Substitutions in a minibinder against a Croceicoccus ATPase domain protein

The target was a histidine kinase/HSP90-like ATPase domain-containing protein from Croceicoccus, possibly a single domain of it.

Target sequence: MSFAADPQISVPATLLAVRDLSDFLRDRCLAAGIDEGAAMELDLALVEAANNIVQHGLEGAGDKIGLSLELTDEIATLVLTDGGPPASADLFTADAAAPDPLAESGRGMMIIQKCVDSVDYDSEGGVNRLTLTKRLLSA

Starting binder: PSEEFRRYEREFMDLLEEFLETGDEEVLERMAELVERGREDEDFYNSADVKVDGLTDYVEKMRRR

In silico complex, binder last:
Amino acid sequence: MSFAADPQISVPATLLAVRDLSDFLRDRCLAAGIDEGAAMELDLALVEAANNIVQHGLEGAGDKIGLSLELTDEIATLVLTDGGPPASADLFTADAAAPDPLAESGRGMMIIQKCVDSVDYDSEGGVNRLTLTKRLLSA
Amino acid sequence: PSEEFRRYEREFMDLLEEFLETGDEEVLERMAELVERGREDEDFYNSADVKVDGLTDYVEKMRRR
């Protein structure tokens, strides 16, 4: 019996390395037989979330982003981790009132919410954890 | 990033949000046209923030469906 059931990867916290996370996700979705449309939405949410982590915590990010996947027939769960400073509560909440009207760059959270069913953010013990969950429906 | 690129990125994100809300194939075609305009200016696109690169990949895959 194996204790390492969930695939995971860790990459530098750079915009360039986000592509490695995307490749990892795409490979695992293909192997799990996940619908291409669902996989593309998961990828879109991953890219946007990872970009936000890099851009908001680059100087204090702890240099790495971790990605853990749990992919079943019914649910896909993505967990992103980093060791940077805690994100603003507004960045990953469902409250659309959070975006600064002058910035115009706060649309990433809306995109994520359109692609997955739930977004959960936790910052504890020096580790930030963003959990994205999508129910997988029969096409 | 230049003001031209920031406007491009903003317009792309507006269209992406609309497409995700509506599924309207006309919006998808407008996104594809915008992406092609950006790519025609190779110096502009290659010098710009690579953040949108993964997002434009989504557009291309959806058009092929």

Nothing was measured experimentally; all structures and binding effects were computational predictions.

1. Glu17Asp+Lys51Tyr+Met62Leu. In the starting binder, Glu17 formed a salt bridge with target Arg107 and touched Met110, Lys51 hydrogen-bonded to target Asn51 and Gln55, and Met62 lay against target Met40. The set appeared detrimental to predicted binding, and the starting design remained the baseline. The variant could not be placed reliably on the target, so no contacts were available to explain the decline.

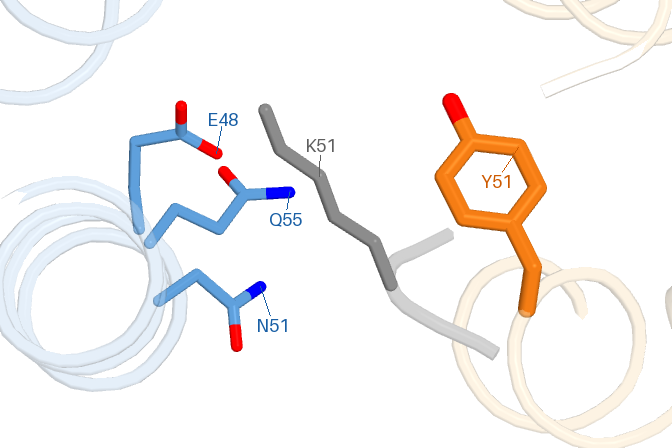
Lys51Tyr, overlaid on the earlier pose by target Glu48, Asn51 and Gln55, with the old side chain gray, the new one orange and target residues blue. In every panel, a dashed line is a polar contact in that particular model; the text follows the consensus of the predictions, so the two can differ.

2. Arg10Glu+Gly54Ala+Lys61Phe. Binder Arg10 and Gly54 had no stable partners, while Lys61 touched target Met40 and sat near the like-charged Arg26. With these introduced, the predicted affinity rose sharply, and the variant became the baseline. The binder shifted: Glu10 made a backbone hydrogen bond with target Arg107, Ala54 grazed the target, and Phe61 rested on target Glu36, Gly37 and Met40. Removing positive charges and adding a ring over a nonpolar patch may both have helped.

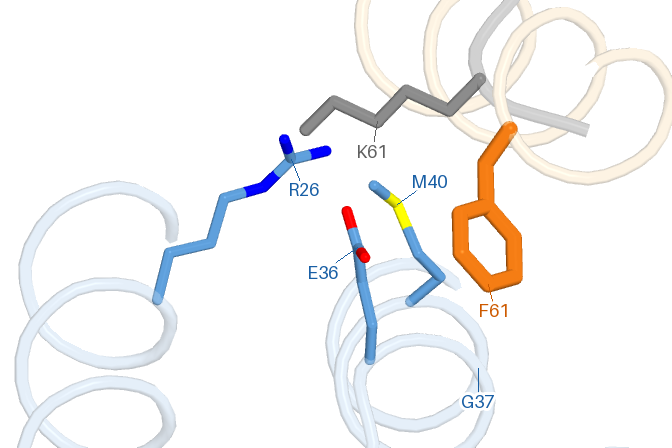
Lys61Phe with target Arg26, Glu36, Gly37 and Met40.

3. Glu10Ala+Met13Gln. Both original residues contacted target Arg107, and Met13 also reached target Glu48 and Ile111. The variant's modelled engagement with the target likely faded, and it was dropped. Ala10 had no lasting contact and Gln13 kept only target Ile111, so the cost may have come from both positions letting go of Arg107.

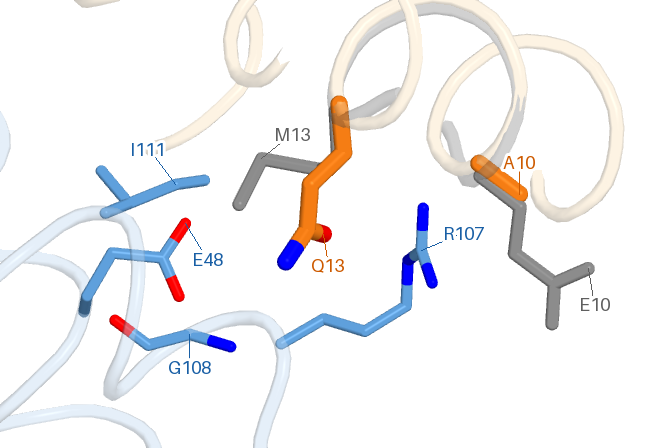
Met13Gln and Glu10Ala with target Glu48, Arg107, Gly108 and Ile111.

4. Ala54Gln+Leu55Phe. Binder Ala54 brushed target Arg26, Asp43, Leu44 and Val47, and Leu55 leaned on target Leu44. For this variant, the computed affinity declined, leaving the baseline unchanged. Gln54 hydrogen-bonded to target Asp43, but Phe55 found no steady partner and binder Val50 lost target Val18 and Val47. The polar bonds apparently did not repay the lost hydrophobic packing.

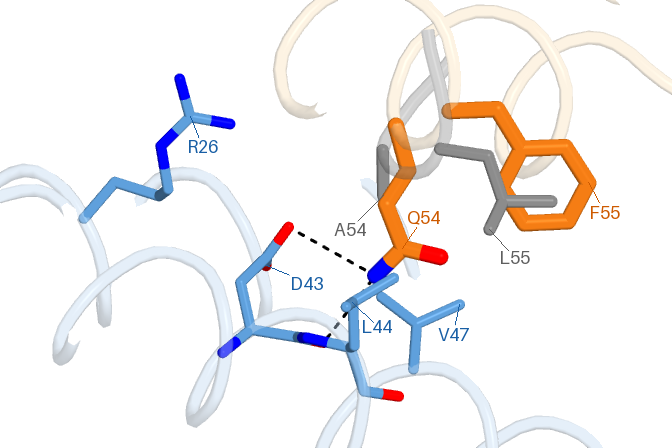
Ala54Gln and Leu55Phe with target Arg26, Asp43, Leu44 and Val47.

5. Arg6His+Lys51Phe. Binder Arg6 had no regular contact, and Lys51 now touched target Val47 and paired with Glu48. The substitutions appeared beneficial to predicted binding and entered the baseline. His6 only skimmed target Glu104, whereas Phe51 settled against target Leu44, Val47 and Ile111, and binder Phe5 gained target Gln55. Covering that hydrophobic cluster was plausibly worth more than the surrendered salt bridge.

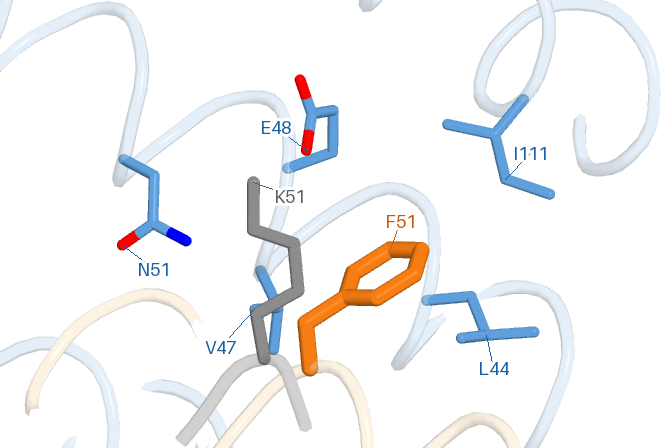
Lys51Phe with target Leu44, Val47, Glu48, Asn51 and Ile111.

6. Met13Gln+Gly23Arg. Binder Met13 held target Arg107 through packing and a backbone hydrogen bond, while Gly23, in a loop, had no partner. With the pair introduced, the predicted affinity fell steeply, and neither was kept. Gln13 merely grazed target Glu48 and Gly108, Arg23 found nothing, and binder Leu16 and Leu20 left target Met110. In this background, the binder's first helix seemed to loosen its grip.

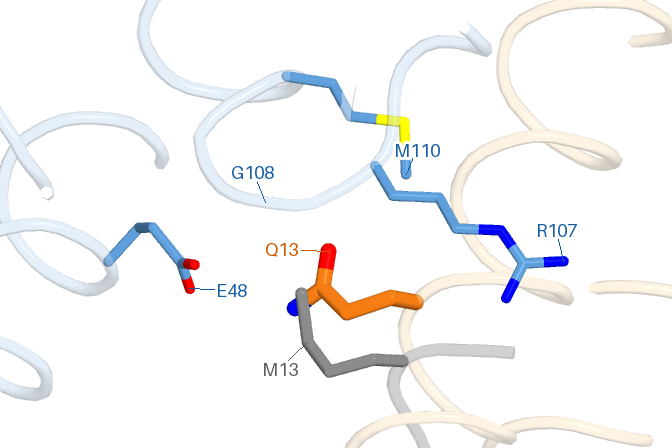
Met13Gln with target Glu48, Arg107, Gly108 and Met110.

7. Glu9Tyr+Val50Pro+Leu55Val. Binder Glu9 brushed target Gln55, Val50 lay on target Arg19 and Val47, and Leu55 on target Leu44. Modelled engagement likely faded a great deal, so the baseline stood. In a shifted pose, Tyr9 hardly reached target Glu48 and Asn51, Pro50 met target Leu15, Val18 and Val47, and Val55 kept Leu44. Proline lacks the backbone NH that helices use, and may have distorted the binder's third helix.

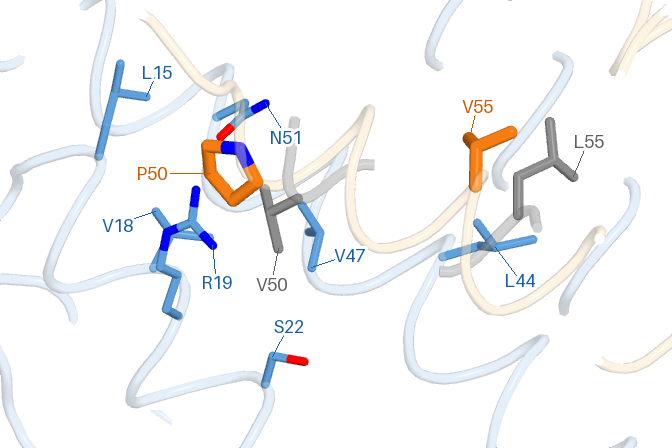
Val50Pro and Leu55Val with target Leu15, Val18, Arg19, Leu44 and Val47.

8. Val50Arg+Phe51Tyr+Leu55Arg. Between them, the original third-helix residues covered target Arg19, Leu44, Val47 and Ile111. The computed affinity declined heavily, and the variant was discarded. The binder adopted a different pose, with Arg50 paired to target Glu41 and both Tyr51 and Arg55 bonded to target Glu48. Putting charges on a hydrophobic face probably made the original arrangement untenable.

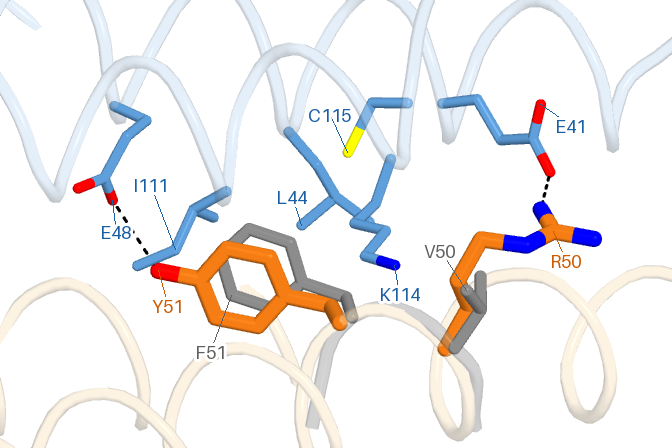
Phe51Tyr and Val50Arg, with the old binder overlaid on the new pose, by target Glu41, Leu44, Glu48 and Lys114.

9. Leu16Met+Glu17Leu. Binder Leu16 touched target Met110 and Ile111, and Glu17 bridged to target Arg107 beside Met110. The pair appeared detrimental to predicted binding and was not retained. Leu17 spread over target Arg107, Met110 and Ile111, but Met16 kept only Ile111, which binder Phe51 lost. Weaker packing around the substitutions may have outweighed the new leucine contacts.

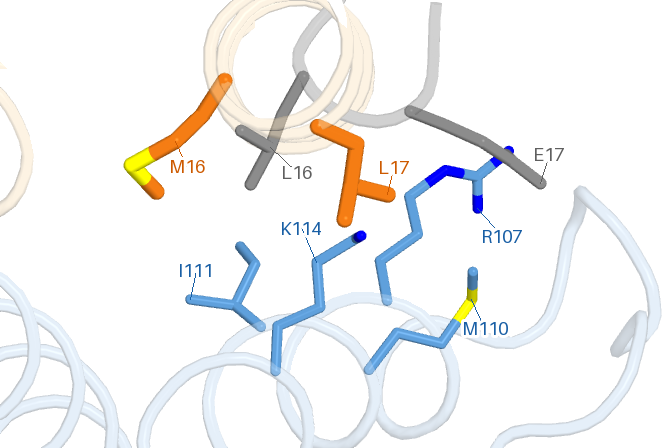
Glu17Leu and Leu16Met with target Arg107, Met110, Ile111 and Lys114.

10. Glu17Leu+Tyr58Trp. Binder Glu17 contacted target Arg107 and Met110, while Tyr58 lay along target Met40, Glu41 and Leu44 and hydrogen-bonded to Glu41. With these introduced, the predicted affinity fell markedly, and the baseline was kept. Leu17 reached only target Lys114 and Trp58 only target Met40. The bulkier ring, lacking tyrosine's hydroxyl, probably fitted this site poorly.

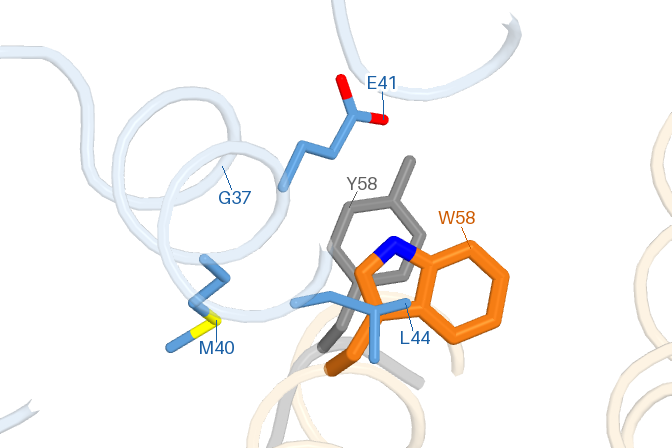
Tyr58Trp with target Gly37, Met40, Glu41 and Leu44.

11. Phe5Tyr+Phe51Trp+Leu55Ala. Binder Phe5 rested on target Gln55, Phe51 on target Leu44, Val47 and Ile111, and Leu55 on Leu44. Modelled engagement likely weakened greatly, and the set was dropped. The pose moved, with Tyr5 hydrogen-bonding to target Asn51 and Trp51 to target Glu48. However, Trp51 kept only Val47 of the cluster and Ala55 scarcely reached Leu44, suggesting that hydrogen bonds could not replace nonpolar cover.

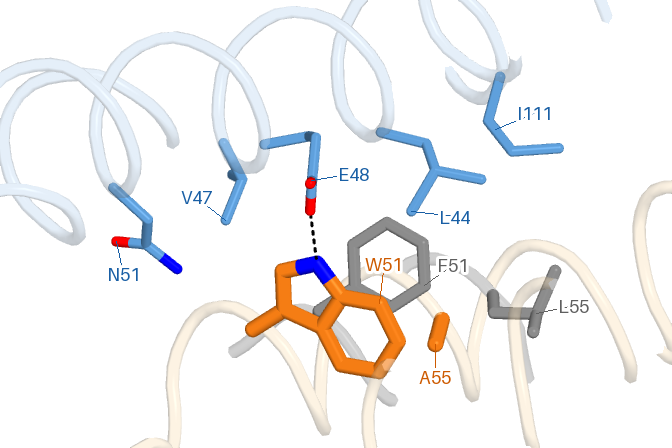
Phe51Trp and Leu55Ala with target Leu44, Val47, Glu48 and Ile111.

12. Glu17Asp+Leu20Lys. Binder Glu17 paired with target Arg107, and Leu20 sat against target Met110, Ile111 and Lys114. The computed affinity declined sharply, so neither was carried forward. In a displaced pose, Asp17 paired with target Lys114, and Lys20 bonded to target Glu41 and the Lys114 backbone. Lysine was probably a poor replacement for leucine at this largely nonpolar patch.

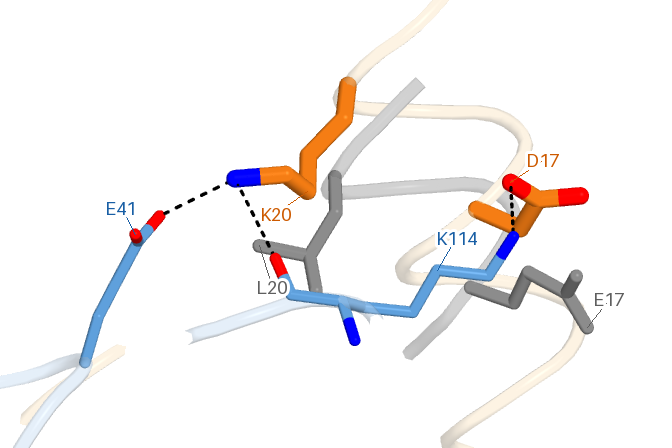
Leu20Lys and Glu17Asp, with the old binder overlaid on the new pose, by target Glu41 and Lys114.

13. Asp14Trp+Glu17Asp+Phe51Leu. Both acidic residues formed salt bridges with target Arg107, and Phe51 covered target Leu44, Val47 and Ile111. The set appeared strongly detrimental to predicted binding and was set aside. The binder shifted, Trp14 had no stable contact, Asp17 touched Arg107 without pairing, and Leu51 missed Leu44. Losing both bridges while shrinking a hydrophobic anchor offered a likely explanation.

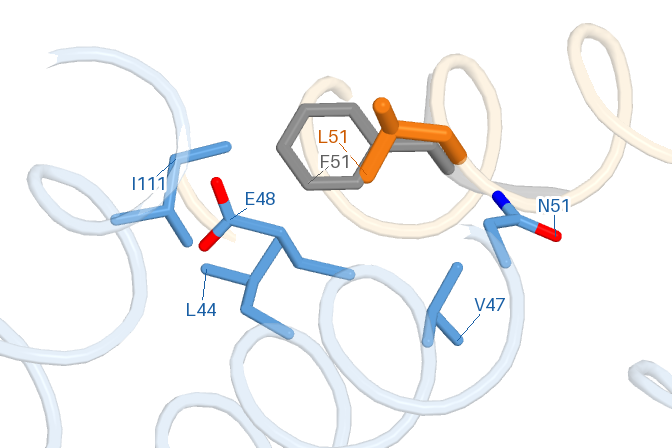
Phe51Leu with target Leu44, Val47, Glu48 and Ile111.

14. Glu17Ala+Tyr58His. Binder Glu17 engaged target Arg107 and Met110, and Tyr58 engaged target Met40, Glu41 and Leu44. With both replaced, the predicted affinity fell far below the baseline, which stayed in place. No dependable pose emerged. Shrinking side chains on two helices may have removed too much contact, but this could not be checked structurally.

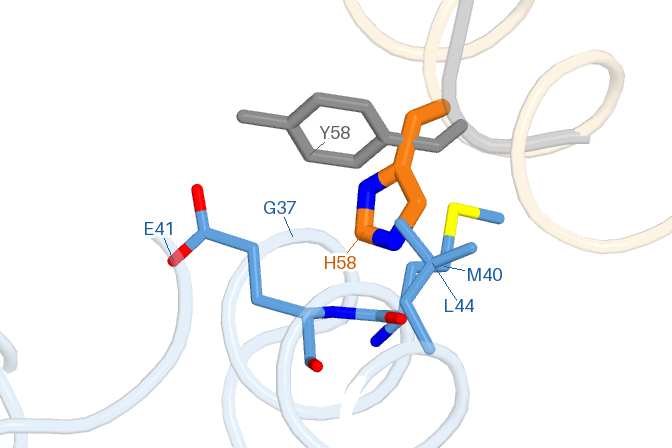
Tyr58His, overlaid on the earlier pose by target Gly37, Met40, Glu41 and Leu44.

15. Phe5Leu+Asp14Leu. Binder Phe5 touched target Gln55, and Asp14 paired with target Arg107. Modelled engagement likely faded substantially, and the variant was dropped. Neither leucine kept a steady contact, and binder Met13 lost its backbone hydrogen bond with Arg107. As in round 13, the result was consistent with position 14 needing its negative charge.

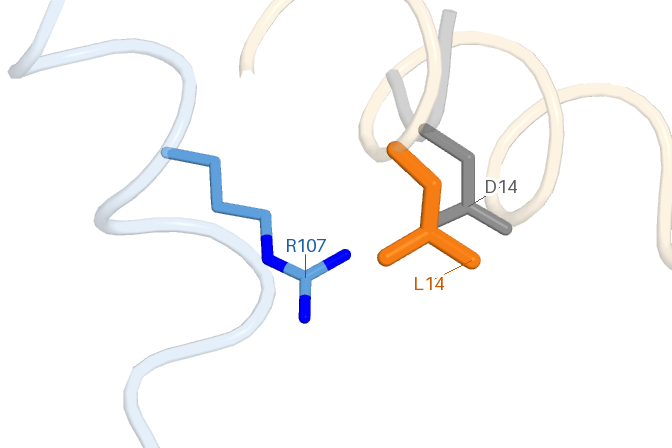
Asp14Leu with target Arg107.

16. Leu20Phe+Asp57Ser+Phe61Ile. Binder Leu20 contacted target Met110, Ile111 and Lys114, Asp57 bridged to target Arg26, and Phe61 lay on target Glu36, Gly37 and Met40. The computed affinity declined steeply, and the baseline held. Phe20 traded Met110 for target Leu44 and Cys115, Ser57 only brushed Arg26 and Met40, and Ile61 lost Gly37. The broken salt bridge and the rearranged packing could each have contributed.

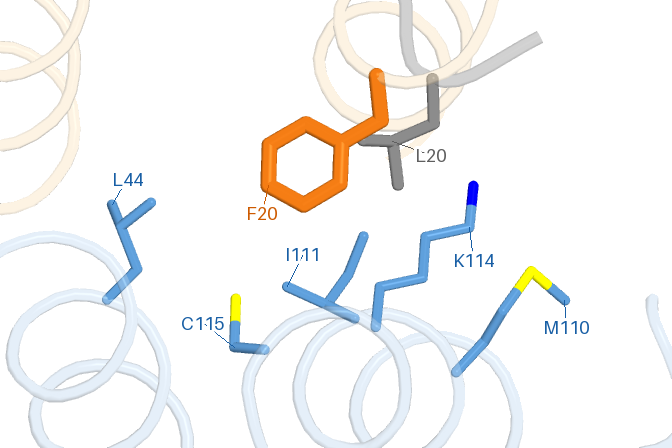
Leu20Phe with target Leu44, Met110, Ile111, Lys114 and Cys115.

17. Met13Gln+Glu17Leu. Binder Met13 packed against target Arg107 with a backbone hydrogen bond, and Glu17 paired with Arg107 and touched target Met110. The pair appeared beneficial to predicted binding and joined the baseline. Gln13 hydrogen-bonded to target Glu48 while touching Arg107 and Ile111, and Leu17 covered target Met110, Ile111 and Lys114. Each had appeared earlier only in weaker combinations; one helical turn apart, they may have seated each other.

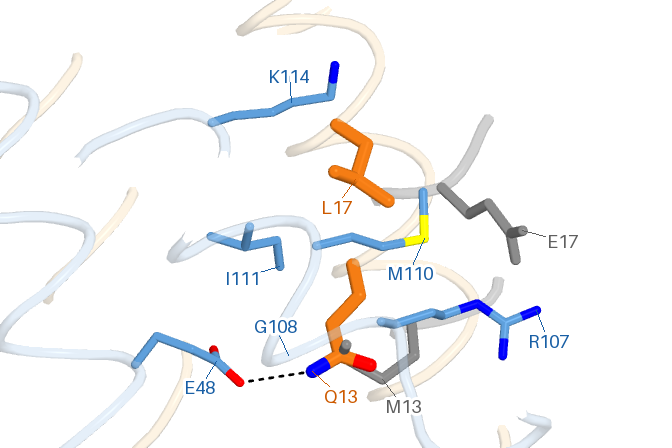
Met13Gln and Glu17Leu with target Glu48, Arg107, Met110, Ile111 and Lys114.

18. Glu9Tyr+Gly23Arg+Ser47Ala. Binder Glu9 grazed target Gln55, Gly23 had no partner, and Ser47 touched target Leu15 and made a backbone hydrogen bond with Asn51. With these introduced, the predicted affinity rose, and all were kept. Tyr9 hydrogen-bonded to target Glu48 and Asn51, Arg23 paired with target Glu41, and Ala47 preserved the serine's contacts. The new polar bonds, absent in rounds 6 and 7, probably helped and seemed to depend on the surrounding sequence.

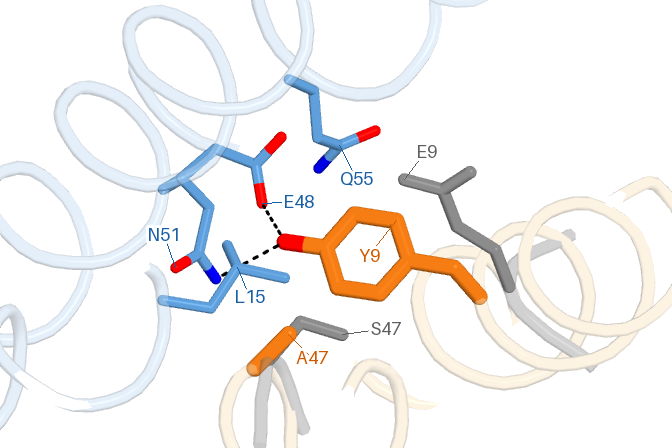
Ser47Ala and Glu9Tyr with target Leu15, Glu48, Asn51 and Gln55.

The best design combined rounds 2, 5, 17 and 18. It had a confidently modelled interface and was predicted to bind far better than the starting design.

Final binder: PSEEFHRYYEEFQDLLLEFLETRDEEVLERMAELVERGREDEDFYNAADVFVDALTDYVEFMRRR

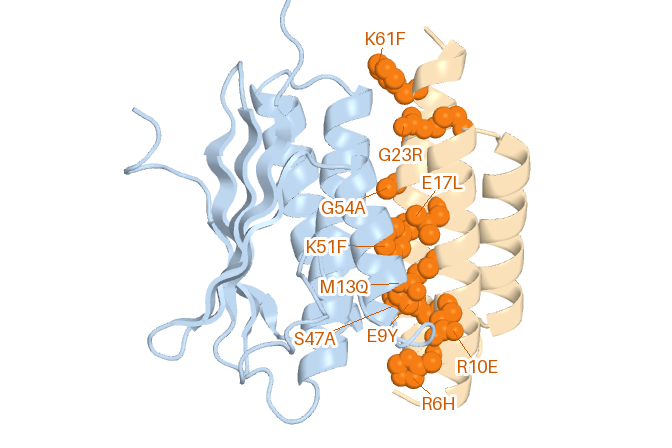
The final complex, with the target pale blue, the binder pale orange and side chains that differ from the start as orange spheres.

The predictions favored a hydrophobic center shared by the binder's first and third helices. Binder Val50, Phe51 and Leu55 covered target Val47, Leu44 and Met40, while binder Leu16, Leu17 and Leu20 covered target Met110, Ile111, Lys114 and Cys115. Aromatic side chains suited the ends, with binder Phe5 on target Leu15 and Gln55, and binder Tyr58 and Phe61 over the stretch from target Glu36 to Met40.

Around that center, the models favored matched polar partners. Acidic binder residues met target Arg107 (Asp14), Lys114 (Glu21), Arg19 (Asp49 and Asp53) and Arg26 (Asp57). Binder Tyr9 and Gln13 hydrogen-bonded to target Glu48, and binder Arg23 paired with target Glu41.

The predictions disfavored variants with charges at binder positions 20, 50 or 55, proline at 50, aspartate at 17, a nonpolar residue at 14, or the tested replacements for Phe51, Leu55 and Tyr58. New polar bonds generally did not compensate for lost hydrophobic packing. Because every round combined substitutions, these preferences remained inferences, and residues such as binder Gln13 and Leu17 were favored only in the right company.